# Mutating an antibody Fv against a RelE/ParE family toxin

The target is a type II toxin-antitoxin system RelE/ParE family toxin from an Erysipelotrichia bacterium.

Target sequence, whose residues are written without a prefix: MNFRVYFSKYAYQQLNQLEEANRVLLLGWLKKNLEGTNAPRLLGHPLKNILFGHYKFVVGRFRLLILIEDKKLVVLKINETK

Starting Fv, with heavy (H:) and light (L:) chains each numbered sequentially: VH: QVQLQQSGADLVRPGASVKLSCTASGFNIEQHFMHWVKQRPEQGLEWIGRIRPGVDLIKYAPKFQDKATLTADTSSNTAYLQLSSLTSEDTAVYYCGRQEATVSWGQGTTLTVSS VL: DIVMTQSQKLMSTSVGDRVSITCKASQIVGSYLAWYQQKPGQSPKPLIYLASNRHTGVPDRFTGSGSGTDFTLTINNVQSDDLADYFCLQYSTSIYTFGAGTKLELK

Predicted starting complex, target first:
Amino acid sequence: MNFRVYFSKYAYQQLNQLEEANRVLLLGWLKKNLEGTNAPRLLGHPLKNILFGHYKFVVGRFRLLILIEDKKLVVLKINETK
Amino acid sequence: QVQLQQSGADLVRPGASVKLSCTASGFNIEQHFMHWVKQRPEQGLEWIGRIRPGVDLIKYAPKFQDKATLTADTSSNTAYLQLSSLTSEDTAVYYCGRQEATVSWGQGTTLTVSS
Amino acid sequence: DIVMTQSQKLMSTSVGDRVSITCKASQIVGSYLAWYQQKPGQSPKPLIYLASNRHTGVPDRFTGSGSGTDFTLTINNVQSDDLADYFCLQYSTSIYTFGAGTKLELK
Repeated sequence: MNFRVYFSKYAYQQLNQLEEANRVLLLGWLKKNLEGTNAPRLLGHPLKNILFGHYKFVVGRFRLLILIEDKKLVVLKINETK
Repeated sequence: QVQLQQSGADLVRPGASVKLSCTASGFNIEQHFMHWVKQRPEQGLEWIGRIRPGVDLIKYAPKFQDKATLTADTSSNTAYLQLSSLTSEDTAVYYCGRQEATVSWGQGTTLTVSS
Repeated sequence: DIVMTQSQKLMSTSVGDRVSITCKASQIVGSYLAWYQQKPGQSPKPLIYLASNRHTGVPDRFTGSGSGTDFTLTINNVQSDDLADYFCLQYSTSIYTFGAGTKLELK
């Protein structure tokens, strides 16, 4: 069971607004750790106080809101936690 | 202020299709799950499905898998419920809703399927 | 699908009473349970989310309790304005299901 990484329209716009170094960092991390995984929840923290299937992933100073459903990892939002 | 404005009452013939609309103001639908429910007169609520506009994440209750189609147009901030092959069993009030901590519903659309 | 059972279809009460409306899930739903109030001719209004949290503007005489499979909505000091249908909703998976509802009426 191999999961694929996707971006919502909103998160894709956020990604493209990042400085290039940060965009490369995030995309590299996603490719290394999540794309094609068969353990999609391992590095995530479930968000128990909202909806089933929603996880926080921490990449450096960035927090990614990711929905895990139907063999997809959908990045919904990118926040910076400085 | 957050509002969901649903399309007006509709009267349709059996066998036809109908597309009900739900236009949002005060928020962007692409940032929320949008839900649809059915309520027949004097009966409970049935969850039809949900859509996350802007991505291909759509879920249907098994009962509605072959009856309902959920779509959305983020440019007009509108969610849609299409119902096909209408029968009298489809006569109901249909509510759309925005997902926050709970789902908050619009005012409903009455659909009547009658000969 | 997860079946939500509200065993009481109709409950009669008096102003000032305490009533408890129950909802039982066919599978563990954790705390992913909401309660809705619906008055005739109106859309459902959210009361409780995550089993016990009151939605904005809901009076504190409405309390939700339970976890796992057994849930209760308690209305203390019932008012005439509380006469309505009450529905539970589980949202523990991507497929949501409602209970059949409980109608609360005055004696």

All structures and effects on binding described here are computed, not measured.

Variant 1. H:R52S shortens a CDR-H2 arginine that rests against L76 on a target strand. Swapped into the starting design, our first parent, it sharply impairs predicted binding. No reliable pose emerges. Serine may be too short to replace the arginine's reach.

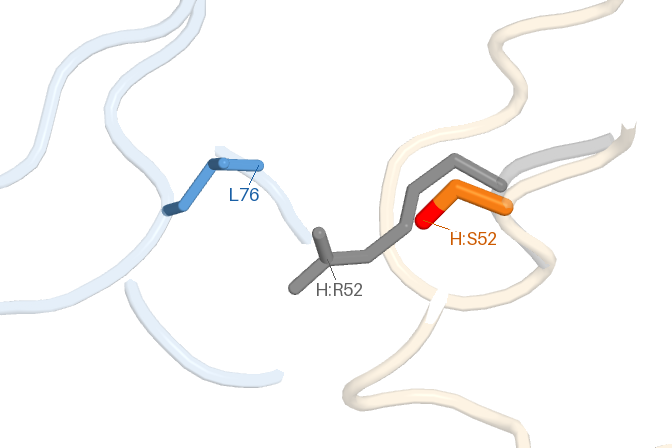
H:R52S overlaid on the parent's pose near L76, with the old side chain gray, the new one orange and target residues blue. Each close-up shows one of several predicted models, with close polar atoms joined by dashes; the discussion ignores those that don't recur across predictions.

Variant 2. L:Y32Q replaces a CDR-L1 tyrosine that hydrogen-bonds to the K48 backbone and packs against L51 and F52. Introducing it greatly decreases predicted affinity. The complex cannot be modelled with confidence, perhaps because flexible, polar glutamine covers this greasy target loop poorly.

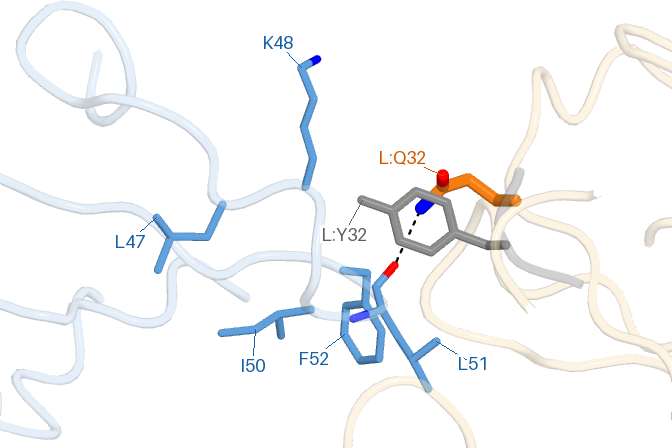
L:Y32Q beside K48, L51 and F52.

Variant 3. H:V55A trims a CDR-H2 valine touching S8 and V74. Once it is introduced, the modelled interaction weakens greatly. The pose is uncertain, but valine's branches probably fill space that alanine leaves empty. The starting design remains the parent.

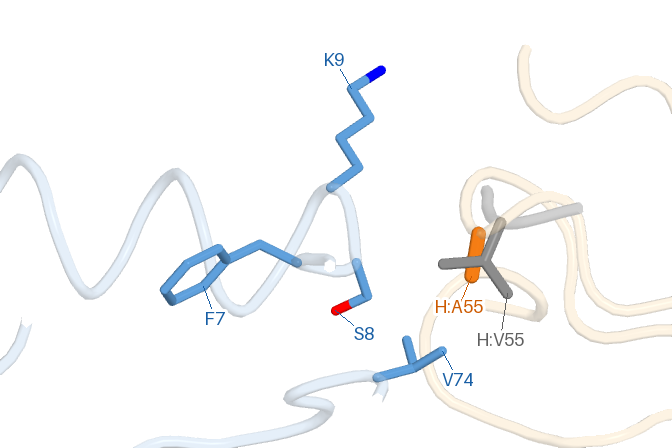
H:V55A beside S8 and V74.

Variant 4. H:A101R, L:H55Q, L:S92G and L:S94Y arrive together. The first two sites have no steady target contact, while in CDR-L3, L:S92 grazes F52 and L:S94 grazes E69. The prediction is an affinity gain, making this the new parent. L:Y94 packs against F52, G53 and E69 and hydrogen-bonds to the I68 backbone. H:R101 brushes L51, L:G92 brushes F52, and L:Q55 makes no steady contact. Elsewhere, L:Y32 gains a hydrogen bond to the L47 backbone and H:F33 leaves L51. The new tyrosine is a plausible contributor, but this variant cannot apportion credit.

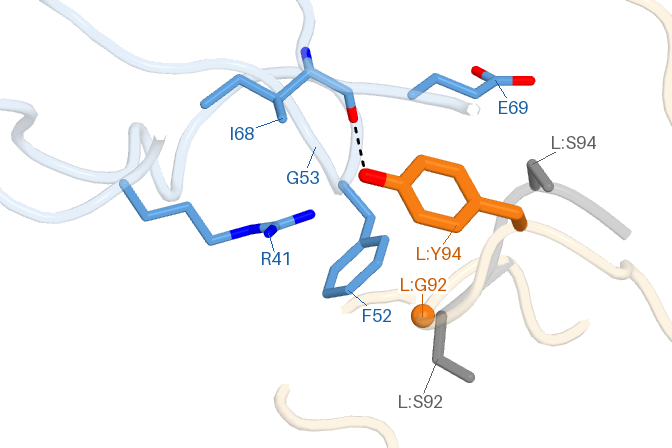
L:S94Y and L:S92G beside F52, G53, I68 and E69.

Variant 5. L:Y94L exchanges that tyrosine, which spans F52, G53, I68 and E69, for leucine. The swap impairs predicted binding. Leucine keeps F52 and E69 but loses G53 and the I68 hydrogen bond. H:D56 also loses its backbone hydrogen bond to K72, and H:K59 its packing on E69. Hydrophobic bulk alone seems insufficient, so tyrosine stays.

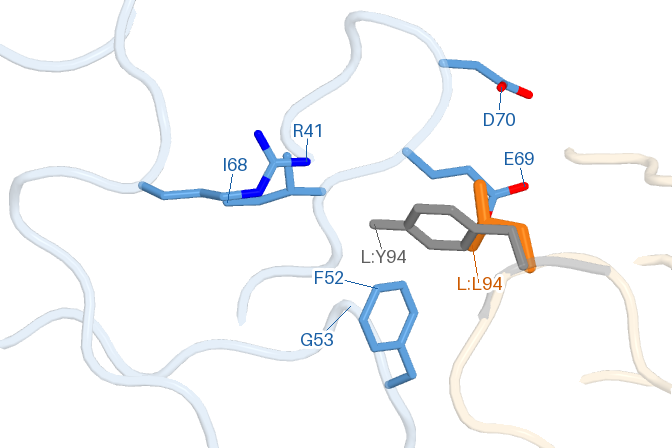
L:Y94L beside F52, G53, I68 and E69.

Variant 6. L:Y91Q replaces a CDR-L3 tyrosine lying against L51. Introducing it increases predicted affinity, and this variant becomes the parent. Glutamine only skims L51 and F52, so the contacts do not explain the gain. A slimmer side chain might let neighbors settle better.

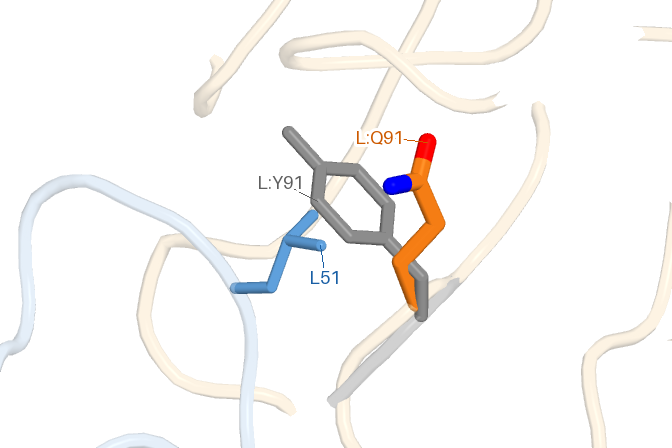
L:Y91Q beside L51.

Variant 7. This combines H:L57Y, H:R101N, L:L50N and L:G92K. In the parent, H:L57 packs against L67, E69 and K72, L:L50 meets N49, H:R101 grazes L51 and L:G92 grazes F52. With all four introduced, the modelled interaction weakens greatly. No dependable pose remains, and this variant cannot single out a cause.

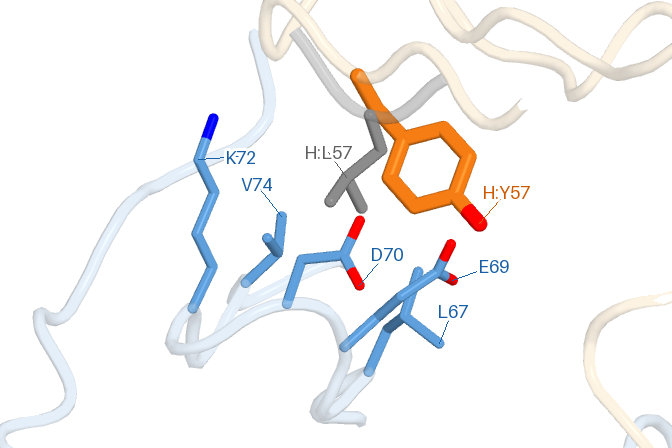
H:L57Y overlaid on the parent's pose near L67, E69 and K72.

Variant 8. H:R52G, L:Y32W, L:L50I and L:G92Y come next. H:R52 now only brushes L76, while L:Y32 bonds to the L47 backbone and covers K48, L51 and F52. L:L50 meets N49 and L:G92 skims F52. The calculation flags a large affinity loss. There is no trustworthy pose. Larger rings might crowd the target loop, though any of the four mutations could be responsible.

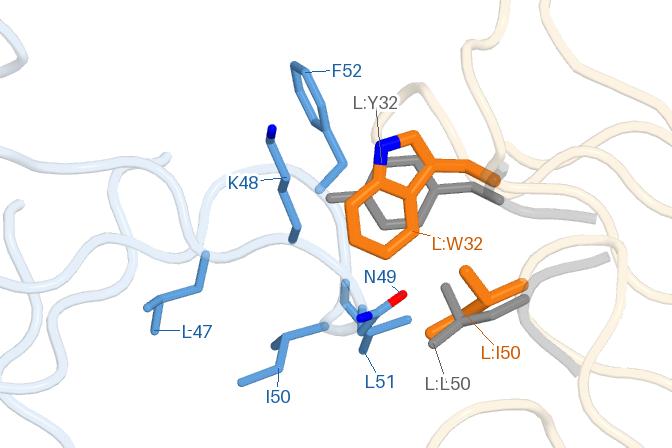
L:Y32W and L:L50I beside L47, K48, N49, L51 and F52.

Variant 9. L:G92N adds a side chain where glycine lightly touches F52. Swapped into the parent, it impairs predicted binding. Asparagine still only grazes F52, while H:E30 gains a salt bridge with K9 and H:V55 loses S8. These contacts offer no clear explanation, but CDR-L3 may need glycine's backbone freedom.

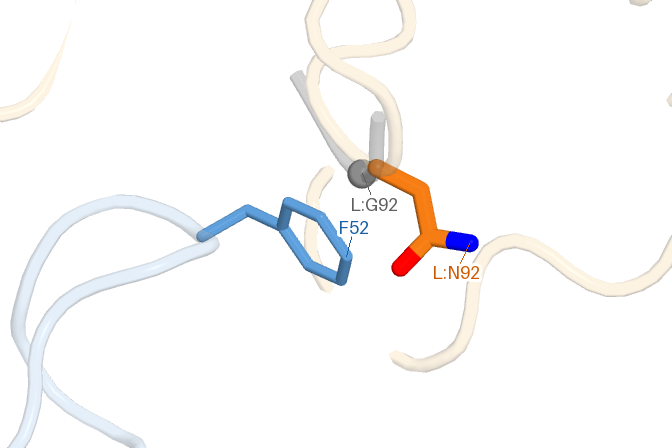
L:G92N beside F52.

Variant 10. H:V55A, H:L57M, L:Y32F and L:T93R are combined. H:V55 touches S8 and V74 and makes a backbone hydrogen bond to K72. H:L57 lies on L67, E69 and K72, L:Y32 grips the L47–F52 loop, and L:T93 skims F52. Introducing the set greatly decreases predicted affinity. Alanine retains only S8, methionine trades K72 for V74, and arginine still skims F52. Phenylalanine keeps its packing but lacks the hydroxyl to bond with L47. Several losses may add up.

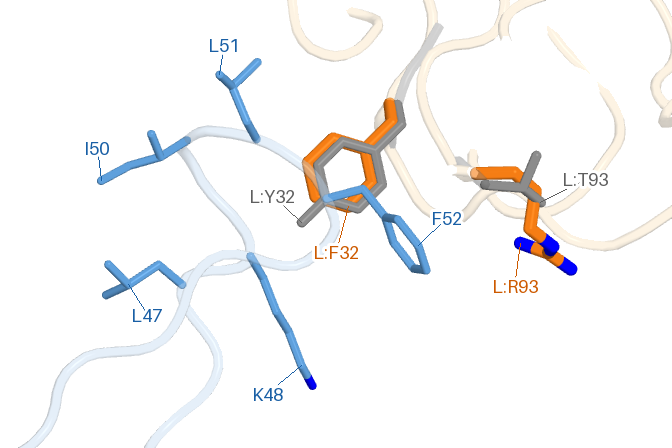
L:Y32F and L:T93R beside L47, K48, L51 and F52.

Variant 11. H:R52Y accompanies three reversions, H:R101A, L:G92S and L:Y94S. The first three sites graze L76, L51 and F52 respectively, while L:Y94 spans F52, G53, I68 and E69. Once these are introduced, the modelled interaction weakens greatly. H:Y52 packs against L76, but L:S94 merely brushes E69. H:V55 loses its K72 bond, and H:L57 loses E69 and K72. Removing L:Y94 probably contributes, consistent with variant 5.

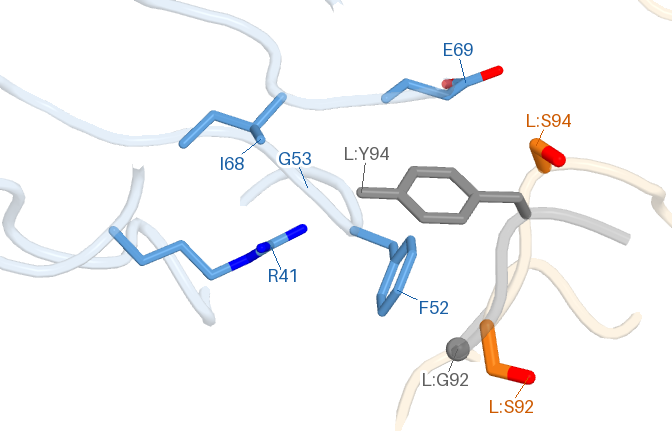
L:Y94S and L:G92S beside F52, G53, I68 and E69.

Variant 12. L:G92F puts an aromatic ring where glycine skims F52. A large affinity loss is predicted. The ring does pack against F52, but H:D56 loses its backbone hydrogen bond to K72. A local gain may come at the cost of fit elsewhere.

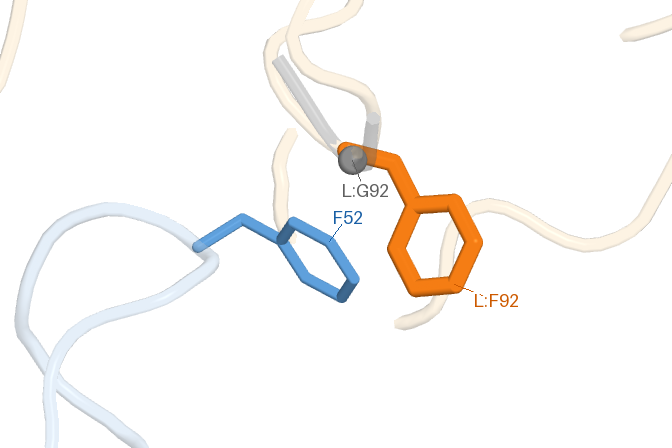
L:G92F beside F52.

Variant 13. H:R50N replaces the CDR-H2 arginine that forms a salt bridge with E69. The swap severely impairs predicted binding. Short, neutral asparagine makes no steady contact. H:V55 and H:D56 both lose their K72 bonds, and H:L57 leaves L67, suggesting that the salt bridge anchors the whole loop.

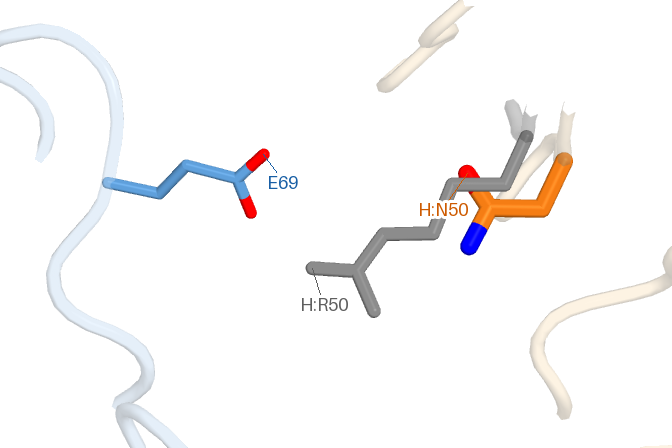
H:R50N beside E69.

Variant 14. H:L57Y, now alone, enlarges the CDR-H2 leucine nestled against L67, E69 and K72. Introducing it greatly decreases predicted affinity. No convincing pose is found. Tyrosine may be too bulky here, and could by itself account for variant 7.

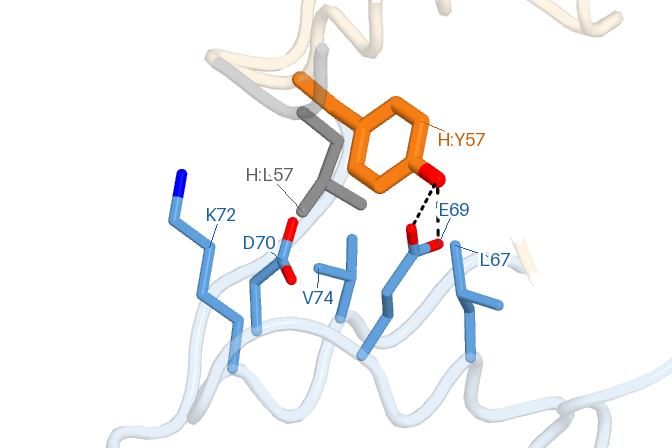
H:L57Y beside L67, E69 and K72.

Variant 15. H:E30K reverses the charge of a CDR-H1 glutamate resting against K9 on a target helix. Once it is introduced, the modelled interaction weakens. The new lysine lies near K9, so repulsion between positive charges is the likely cause.

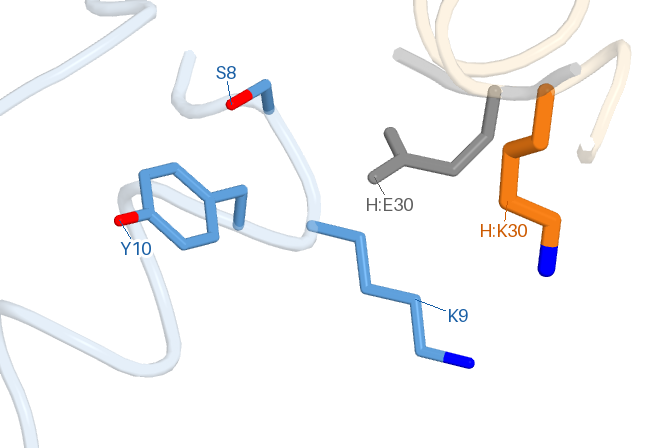
H:E30K beside S8, K9 and Y10.

Variant 16. H:E30F, H:F33D, H:Q99F and L:G92A alter residues that touch K9, L67, L51 and, lightly, F52, respectively. The calculation flags a large affinity loss. The pose is unresolved. Aspartate would suit hydrophobic L67 poorly, but its effect cannot be separated from the others.

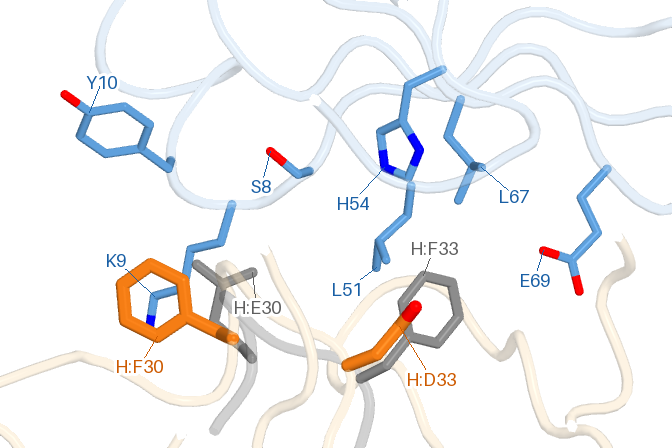
H:E30F and H:F33D with K9, L51, L67 and E69.

Variant 17. L:G92S alone restores the original serine where glycine brushes F52. Swapped into the parent, it sharply impairs predicted binding. Serine also brushes F52, but H:V55 loses S8 and L:Y94 loses G53. Small, polar and bulky replacements have all fared worse, which points to backbone shape more than side-chain size. Variant 6 remains the parent.

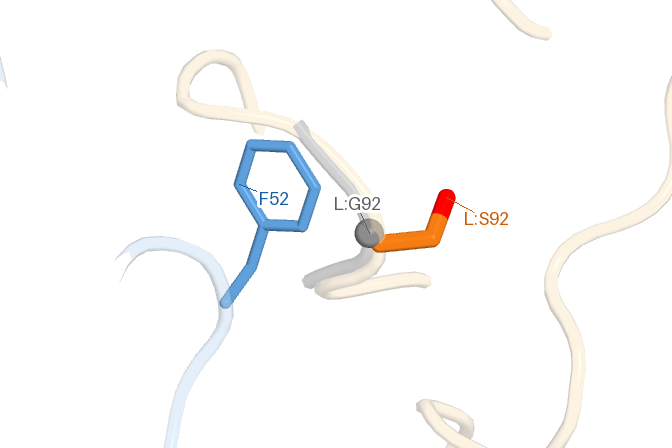
L:G92S beside F52.

Variant 18. H:N28D adds a negative charge at a CDR-H1 position with no steady target contact. Introducing it increases predicted affinity, and it is kept. Aspartate lightly touches K9, while H:V55 loses S8. No salt bridge appears, so looser electrostatic attraction is a plausible reason.

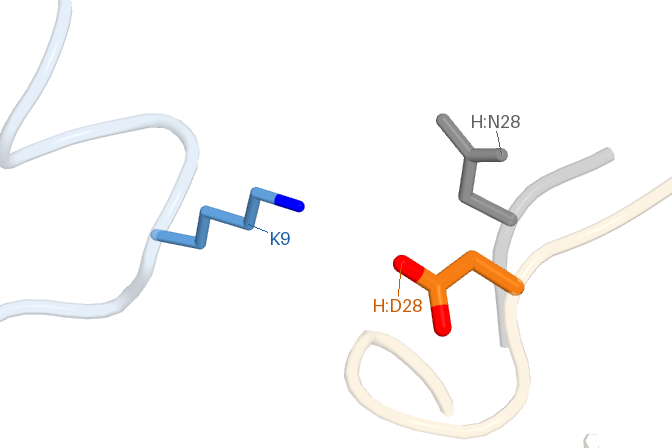
H:N28D beside K9.

Variant 18 is the best design overall, carrying H:N28D, H:A101R, L:H55Q, L:Y91Q, L:S92G and L:S94Y. Its predicted binding is far better than the starting design's, with moderate confidence in the modelled interface.

Final sequence: VH: QVQLQQSGADLVRPGASVKLSCTASGFDIEQHFMHWVKQRPEQGLEWIGRIRPGVDLIKYAPKFQDKATLTADTSSNTAYLQLSSLTSEDTAVYYCGRQERTVSWGQGTTLTVSS VL: DIVMTQSQKLMSTSVGDRVSITCKASQIVGSYLAWYQQKPGQSPKPLIYLASNRQTGVPDRFTGSGSGTDFTLTINNVQSDDLADYFCLQQGTYIYTFGAGTKLELK

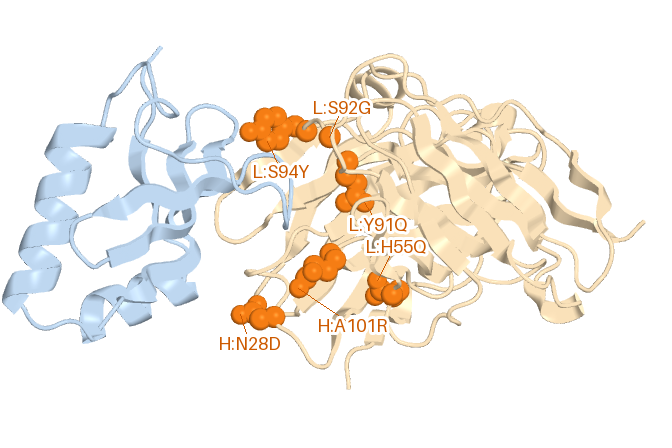
The final complex, with the target pale blue, the binder pale orange and side chains that differ from the start as orange spheres.

The predictions favor a binder that holds two regions of this target. On the L47–G53 loop, they favor tyrosines that combine ring packing with hydrogen bonds to target backbone: L:Y32 bonding to L47, and L:Y94 reaching across to I68. Nearby, glycine is preferred at L:92 and glutamine over tyrosine at L:91. H:Q99 on L51 and L:L50 on N49 complete this patch, though neither is tested alone.

Along L67–L76, the predictions favor a long positive side chain at H:50 for E69, medium aliphatic residues at H:55 and H:57, and arginine over serine at H:52. The final model also retains H:F33 on L67, the H:K59 salt bridge with D70, and backbone hydrogen bonds from H:V55 and H:D56 to K72. Near K9, acidic residues at H:28 and H:30 are favored.

The changes to avoid, by these predictions, are a positive charge facing K9, a side chain at L:92, a bulky ring at H:57, a shorter residue at H:55, and the loss of H:R50, L:Y32 or L:Y94.